# Fitting a Minibinder to a Flavodoxin-like Domain

How can a small helical protein grip a surface that mixes oily side chains with charged and polar ones? It must cover leucine and phenylalanine without cutting nearby lysines and amides off from water or other partners. That is the problem posed by our target, a flavodoxin-like domain-containing protein from Candidatus Lokiarchaeota.

Target sequence: MENLIIILYYSRENHTKTLAKRFLDIFREFLPMNFRIEMMHATEIDYTKLKTCAGIVVGSPDYFGYVSGYIKIFFDEIYLHKEEYHKRPIIGFITHGGGGKAEKKLRDLFTYFDFEIIDPIISVKLDNITSKIENQIQKSGLKMLKLIKKPSN

Starting binder, 63 residues: QRLRRFLRRLRRRRREFEDYFANLDDEELRRLRRGGDEDDEDYENYDNYQSVIEIIELIEELA

Co-folded model of the target and the binder:
Amino acid sequence: MENLIIILYYSRENHTKTLAKRFLDIFREFLPMNFRIEMMHATEIDYTKLKTCAGIVVGSPDYFGYVSGYIKIFFDEIYLHKEEYHKRPIIGFITHGGGGKAEKKLRDLFTYFDFEIIDPIISVKLDNITSKIENQIQKSGLKMLKLIKKPSN
Amino acid sequence: QRLRRFLRRLRRRRREFEDYFANLDDEELRRLRRGGDEDDEDYENYDNYQSVIEIIELIEELA
Repeated sequence: MENLIIILYYSRENHTKTLAKRFLDIFREFLPMNFRIEMMHATEIDYTKLKTCAGIVVGSPDYFGYVSGYIKIFFDEIYLHKEEYHKRPIIGFITHGGGGKAEKKLRDLFTYFDFEIIDPIISVKLDNITSKIENQIQKSGLKMLKLIKKPSN
Repeated sequence: QRLRRFLRRLRRRRREFEDYFANLDDEELRRLRRGGDEDDEDYENYDNYQSVIEIIELIEELA
């Protein structure tokens, strides 16, 4: 396991990319110097990095009450290897135009693969990143770092 | 270290909130503790204050 956090996201318009960049910038304020954090677009996945990283952030727009097809493909591709992701710390975020129903679907995917889910899944209308959302990103990132430093036996 | 710098900024923000709420009367403070309206600026500040406290606690647990 490498000291690497991957932000895996899909963005057609820039709303989801903007939120992913806020995760990147906020995490860099408190991550130890020996940790790396990288953005990875869901159309160009490096499965080796995802398999060996310490934590995963998954971001998707809400398309018709579900995640992007590209984010779904990630889960389809790792299905036969789900034991490699067992208890991996994971954070989710959804961008939406008015409903955010994809939040539940993303959580269901995390649960099926037995990820260590860091609640809440962060839901943002478009790219309206308020101070409340930034506080949630900070809390989730610190919880992820705590889980990484306290690995299971 | 980045975490120490981040913690110093948070502690400064906590003090600023403490000063802000020290200037409110007791009735205003009781209203905020019961939960406020989402449109209320004082409630938004109170919610941010509670978040700063929680974040500081999380950082101190990492040490």

All structures and outcomes here are computed, and none is measured. Each step mutates the running best binder and is compared with it.

## Step 1

Problem: In binder helix 3, Glu54 and Glu61 form salt bridges with target Lys139 and Lys146, respectively. What does Glu54→Asp/Glu61→Val do?

Solution: The pair is disfavored by the calculation, and the binder cannot be placed reliably. Aspartate shortens one acid and valine removes the other, so both bridges may suffer.

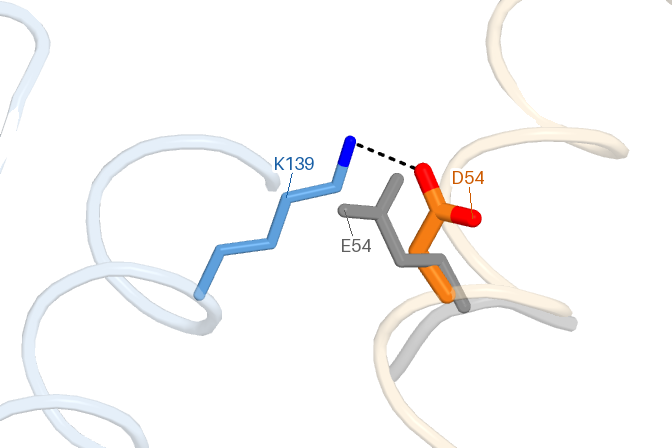
Glu54→Asp beside target Lys139, with the old side chain gray, the new one orange and the target blue. Throughout, dashed lines are the polar contacts of just the one model drawn; the text goes by what most predictions agree on, which may be fewer bonds.

## Step 2

Problem: In helix 3, Asp47 grazes target Lys132, while Leu58 rests against target Lys139, Leu142 and Lys143. How does Asp47→Gln/Leu58→Gln fare?

Solution: It is predicted to weaken binding, leaving the docking uncertain. An amide plausibly suits leucine and the lysines' hydrocarbon stems poorly, though either mutation could contribute.

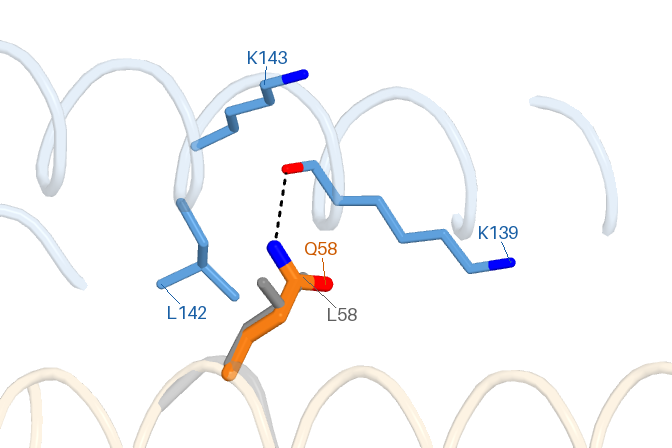
Leu58→Gln with target Lys139, Leu142 and Lys143.

## Step 3

Problem: One helical turn before Leu58, binder Ile55 touches target Asn135, Gln138 and Lys139. What follows from Ile55→Leu/Leu58→Met?

Solution: The calculation favors the pair, which becomes the running best. Leu55 keeps target Gln138 and Lys139, and Met58 keeps leucine's partners. Binder Arg2 replaces Leu3 against target Phe30, and binder Leu62 leaves target Leu145. The new nonpolar shapes may fit better, but their effects are not separated here.

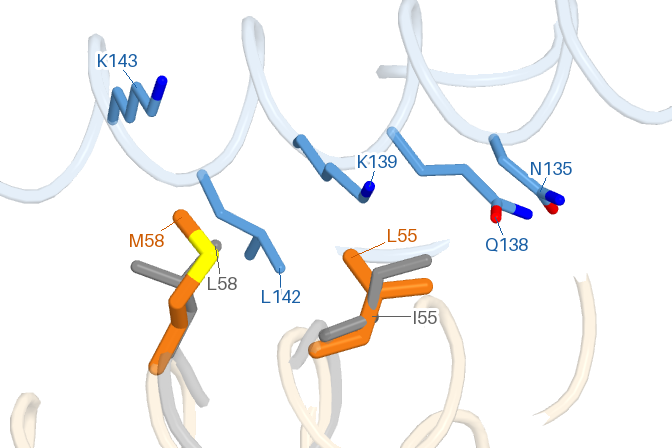
Ile55→Leu/Leu58→Met with target Asn135, Gln138, Lys139, Leu142 and Lys143.

## Step 4

Problem: Along helix 3, Asn48 hydrogen-bonds to target Asn135, and Ser51 to target Lys139. Leu55 meets target Gln138 and Lys139, and Ile59 meets target Leu142. What about Asn48→Thr/Ser51→Ala/Leu55→Gln/Ile59→Thr?

Solution: The set is strongly disfavored, with no dependable binding geometry. A polar group at central position 55 is one possible cause among several.

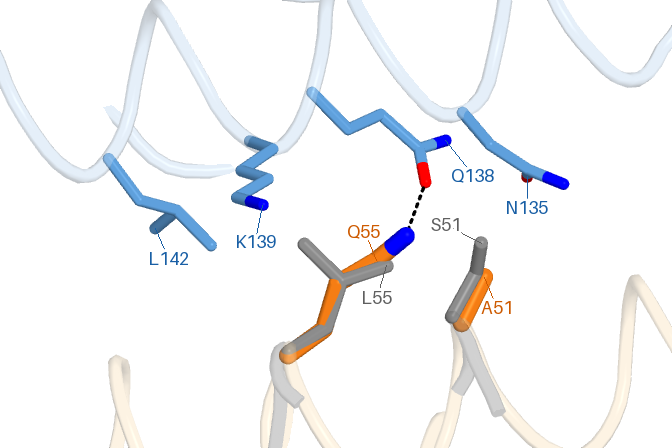
Leu55→Gln/Ser51→Ala with target Asn135, Gln138, Lys139 and Leu142.

## Step 5

Problem: Binder Ile59 lies against target Leu142. What does Ile59→Thr do alone?

Solution: It is predicted to strengthen binding and is carried forward. Thr59 only brushes Leu142, but binder Leu62 now reaches target Leu142 and Leu145, and binder Leu3 also meets Leu145. The smaller side chain may let its neighbors settle closer.

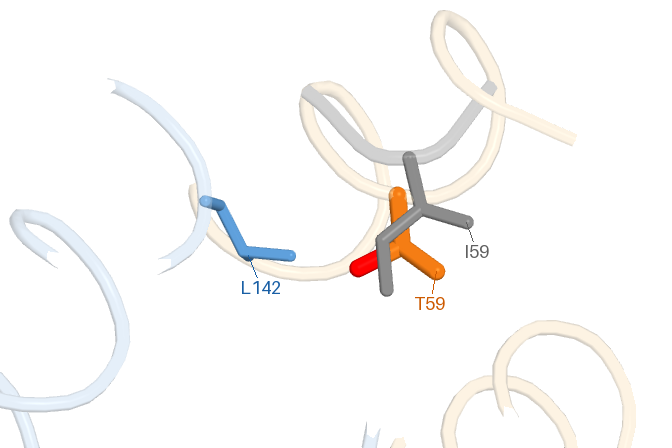
Ile59→Thr beside target Leu142.

## Step 6

Problem: Binder Leu55 contacts target Gln138 and Lys139. How does Leu55→Glu compare?

Solution: Predicted binding weakens sharply. Glu55 adds a hydrogen bond to Gln138 and contact with target Leu142, but binder Ser51 loses its hydrogen bond to Lys139, and Glu54 its close packing there. Binder Leu3 trades target Leu145 for Phe30. Partly burying a charge probably costs more than the new bond repays.

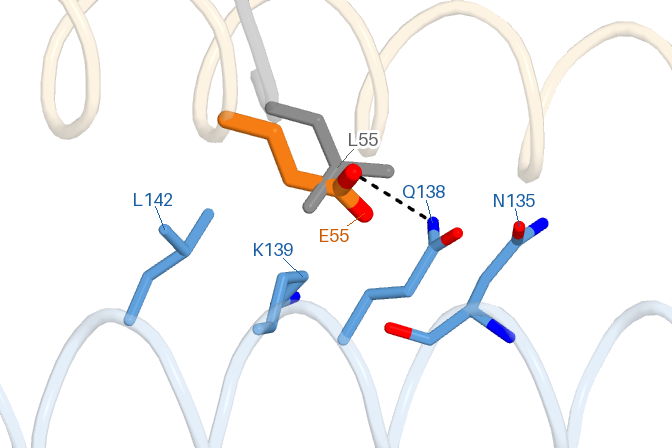
Leu55→Glu among target Asn135, Gln138, Lys139 and Leu142.

## Step 7

Problem: Binder Asp47 has only glancing contact with target Lys132. Does Asp47→Glu matter?

Solution: The calculation is essentially indifferent, so the running best stays. The longer acid finds no lasting partner, suggesting a peripheral position.

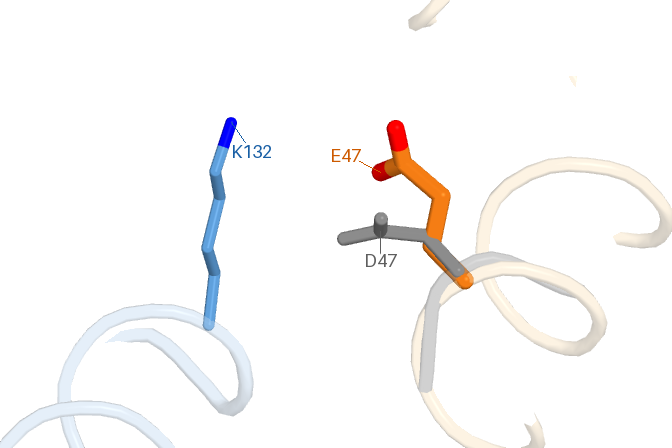
Asp47→Glu near target Lys132.

## Step 8

Problem: Arg2, in helix 1, touches target Phe30, Leu31 and Met33 and hydrogen-bonds to the Leu31 backbone. Leu62, in helix 3, covers target Leu142, Leu145 and Lys146. What results from Arg2→Ile/Leu62→Met?

Solution: The pair is disfavored. Ile2 loses Leu31, Met62 loses Lys146, and binder Leu3 leaves Leu145, although binder Arg13 gains a hydrogen bond to target Asn135. Looser packing at either position could be responsible.

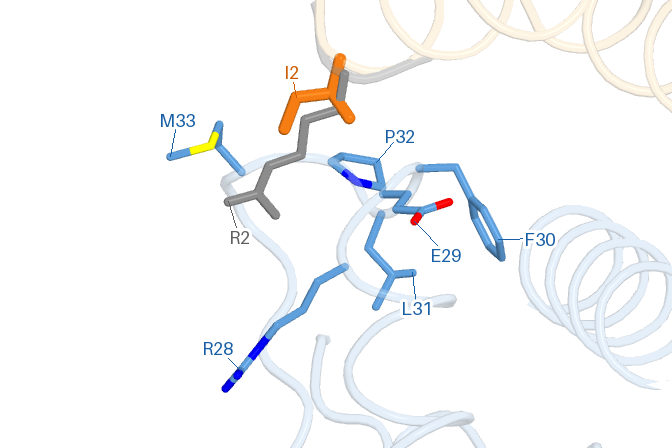
Arg2→Ile with target Phe30, Leu31 and Met33.

## Step 9

Problem: Binder Asn48, Ser51, Glu54 and Leu55 together engage target Asn135, Gln138 and Lys139. What is the effect of Asn48→Arg/Ser51→Leu/Glu54→Asp/Leu55→Phe?

Solution: Binding is predicted to be much weaker, and no trustworthy arrangement emerges. Three larger side chains may crowd the target helix, while the shorter acid may reach Lys139 poorly.

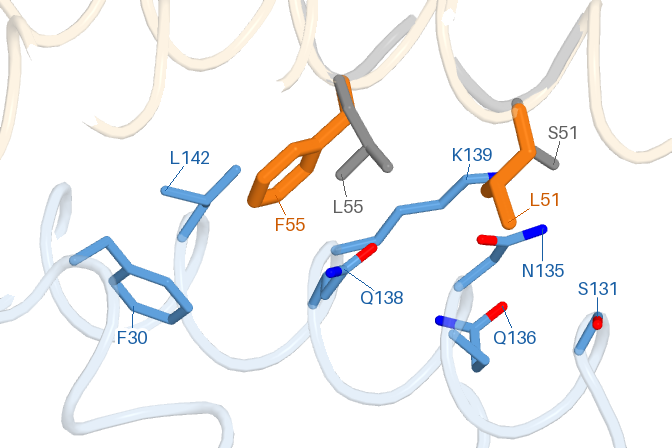
Leu55→Phe/Ser51→Leu, laid onto the earlier design's pose, near target Asn135, Gln138, Lys139 and Leu142.

## Step 10

Problem: Binder Ser51 sits against target Asn135 and hydrogen-bonds to target Lys139. How does Ser51→Thr fare?

Solution: The calculation disfavors it. Thr51 keeps Asn135 but lacks the hydrogen bond, and binder Glu54 no longer nestles against Lys139. Threonine's extra branch may be awkward in this tight helical position.

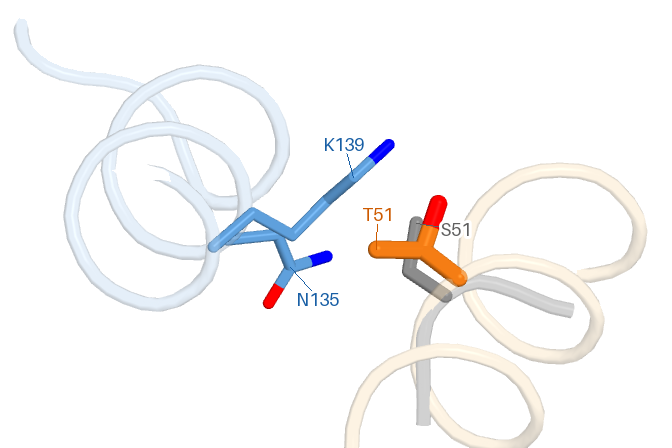
Ser51→Thr with target Asn135 and Lys139.

## Step 11

Problem: In helix 1, Phe6 contacts target Glu29, Phe30 and Gln138, and Arg9 forms a salt bridge with Glu29. Binder Glu54 pairs with target Lys139, and Leu62 covers target Leu142, Leu145 and Lys146. What does Phe6→Leu/Arg9→Tyr/Glu54→Asp/Leu62→Met do?

Solution: It is heavily disfavored, and the binder's placement becomes unclear. Losing a ring and a charge while altering helix 3 may loosen both helices, but no single cause is isolated.

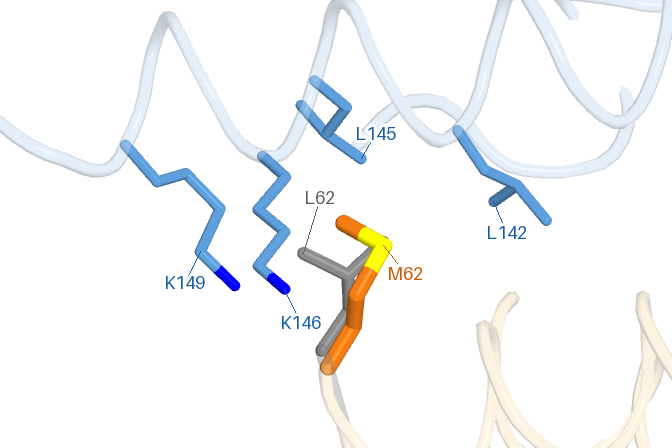
Leu62→Met with target Leu142, Leu145, Lys146 and Lys149.

## Step 12

Problem: Binder Arg2 lies along target Phe30, Leu31 and Met33, and Phe6 meets target Glu29, Phe30 and Gln138. How does Arg2→Met/Phe6→Tyr compare?

Solution: Predicted binding hardly changes, and the pair is not kept. Met2 retains Leu31 and Met33 but loses Phe30 and the backbone hydrogen bond. Tyr6 stays against Glu29 and Phe30, reaches target Leu142 and hydrogen-bonds to Gln138. Both may be tolerated, or their effects may cancel.

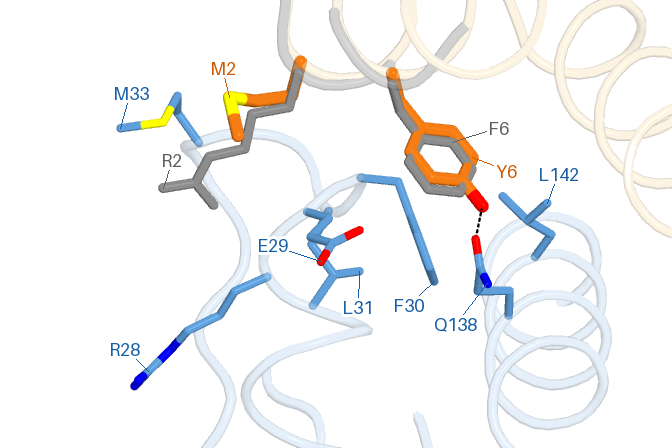
Arg2→Met/Phe6→Tyr with target Glu29, Phe30, Leu31, Met33, Gln138 and Leu142.

## Step 13

Problem: Binder Phe6 spans target Glu29, Phe30 and Gln138, while Asp47 skims target Lys132. What follows from Phe6→Asn/Asp47→Gln?

Solution: The pair is predicted to weaken binding greatly. Asn6 keeps only Phe30, which binder Leu3 now also touches, and Gln47 has no stable partner. Given how peripheral position 47 appears, the lost ring is the likelier cause.

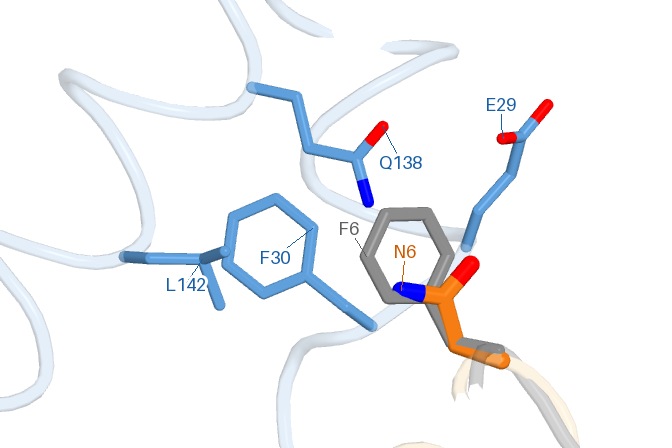
Phe6→Asn with target Glu29, Phe30, Gln138 and Leu142.

## Step 14

Problem: Binder Ser51 touches target Asn135 and offers its hydroxyl to target Lys139. What does Ser51→Ala do alone?

Solution: The prediction is about level, and the running best stands. Ala51 keeps Asn135 without the hydrogen bond. That bond thus seems dispensable, pointing to size or branching as threonine's problem in step 10.

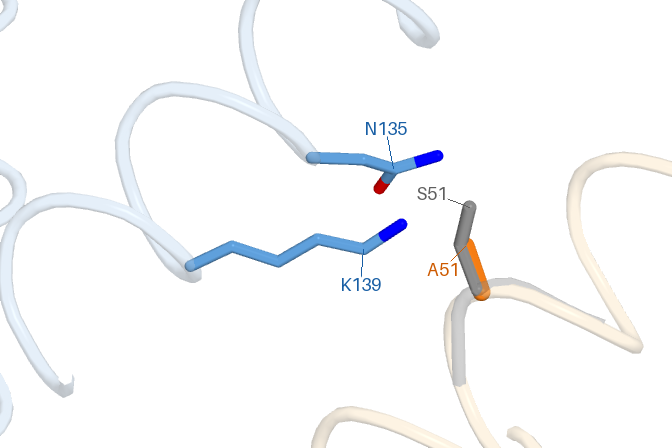
Ser51→Ala with target Asn135 and Lys139.

## Step 15

Problem: Binder Arg2 contacts target Phe30, Leu31 and Met33, Asp47 grazes target Lys132, and Ser51 meets target Asn135 and Lys139. Terminal Ala63 has no regular partner. What about Arg2→Pro/Asp47→Glu/Ser51→Ala/Ala63→Leu?

Solution: The set is favored by the calculation and becomes the running best. Pro2 keeps all three partners without the backbone hydrogen bond, Ala51 touches Asn135, and neither Glu47 nor Leu63 holds a contact. Proline suits a helix start, and Glu47 and Ala51 are neutral individually, but the contacts do not reveal the source of the gain.

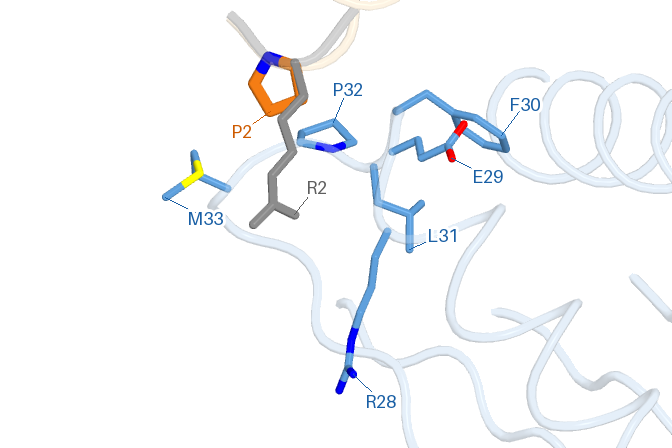
Arg2→Pro with target Phe30, Leu31 and Met33.

## Step 16

Problem: Binder Met58 lies across target Lys139, Leu142 and Lys143. What does Met58→Leu do?

Solution: Predicted binding is practically unchanged, so methionine stays. Leu58 has the same partners, and binder Leu3 gains target Phe30. This hints that Leu55 drives the gain in step 3, although the surrounding sequence now differs.

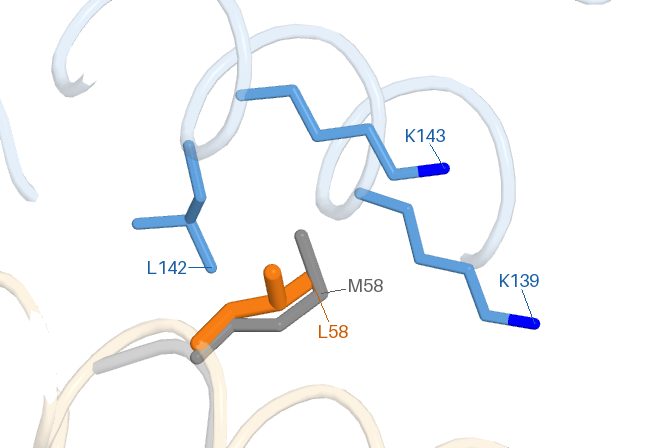
Met58→Leu with target Lys139, Leu142 and Lys143.

## What the target wants

The best design comes from step 15. It carries Arg2→Pro/Asp47→Glu/Ser51→Ala/Ile55→Leu/Leu58→Met/Ile59→Thr/Ala63→Leu and is strongly favored over the start, with a confidently modelled interface.

Final binder: QPLRRFLRRLRRRRREFEDYFANLDDEELRRLRRGGDEDDEDYENYENYQAVIELIEMTEELL

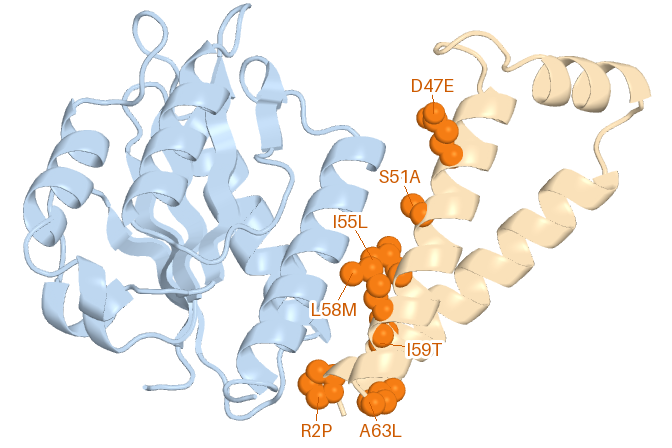
The final complex, with the target pale blue, the binder pale orange and side chains differing from the start as orange spheres.

The predictions favor a nonpolar stripe along binder helix 3: leucine at 55, methionine or leucine at 58, and leucine at 62, covering the target helix from Gln138 to Lys146. Beside it, they prefer threonine to isoleucine at 59, and small serine or alanine at 51. On helix 1, they support an aromatic ring at 6 against target Phe30 and Gln138, with Pro2 beside the target's Leu31 and Met33.

Polar contacts line the edges. Binder Glu54 and Glu61 pair with target Lys139 and Lys146, and Asn48 hydrogen-bonds to target Ser131 and Asn135, though none is tested alone. The predictions argue against glutamate at 55, threonine at 51 and, less directly, small polar residues at 6 or glutamine at 58. Overall, they favor well-fitted nonpolar packing in the center over an extra hydrogen bond there.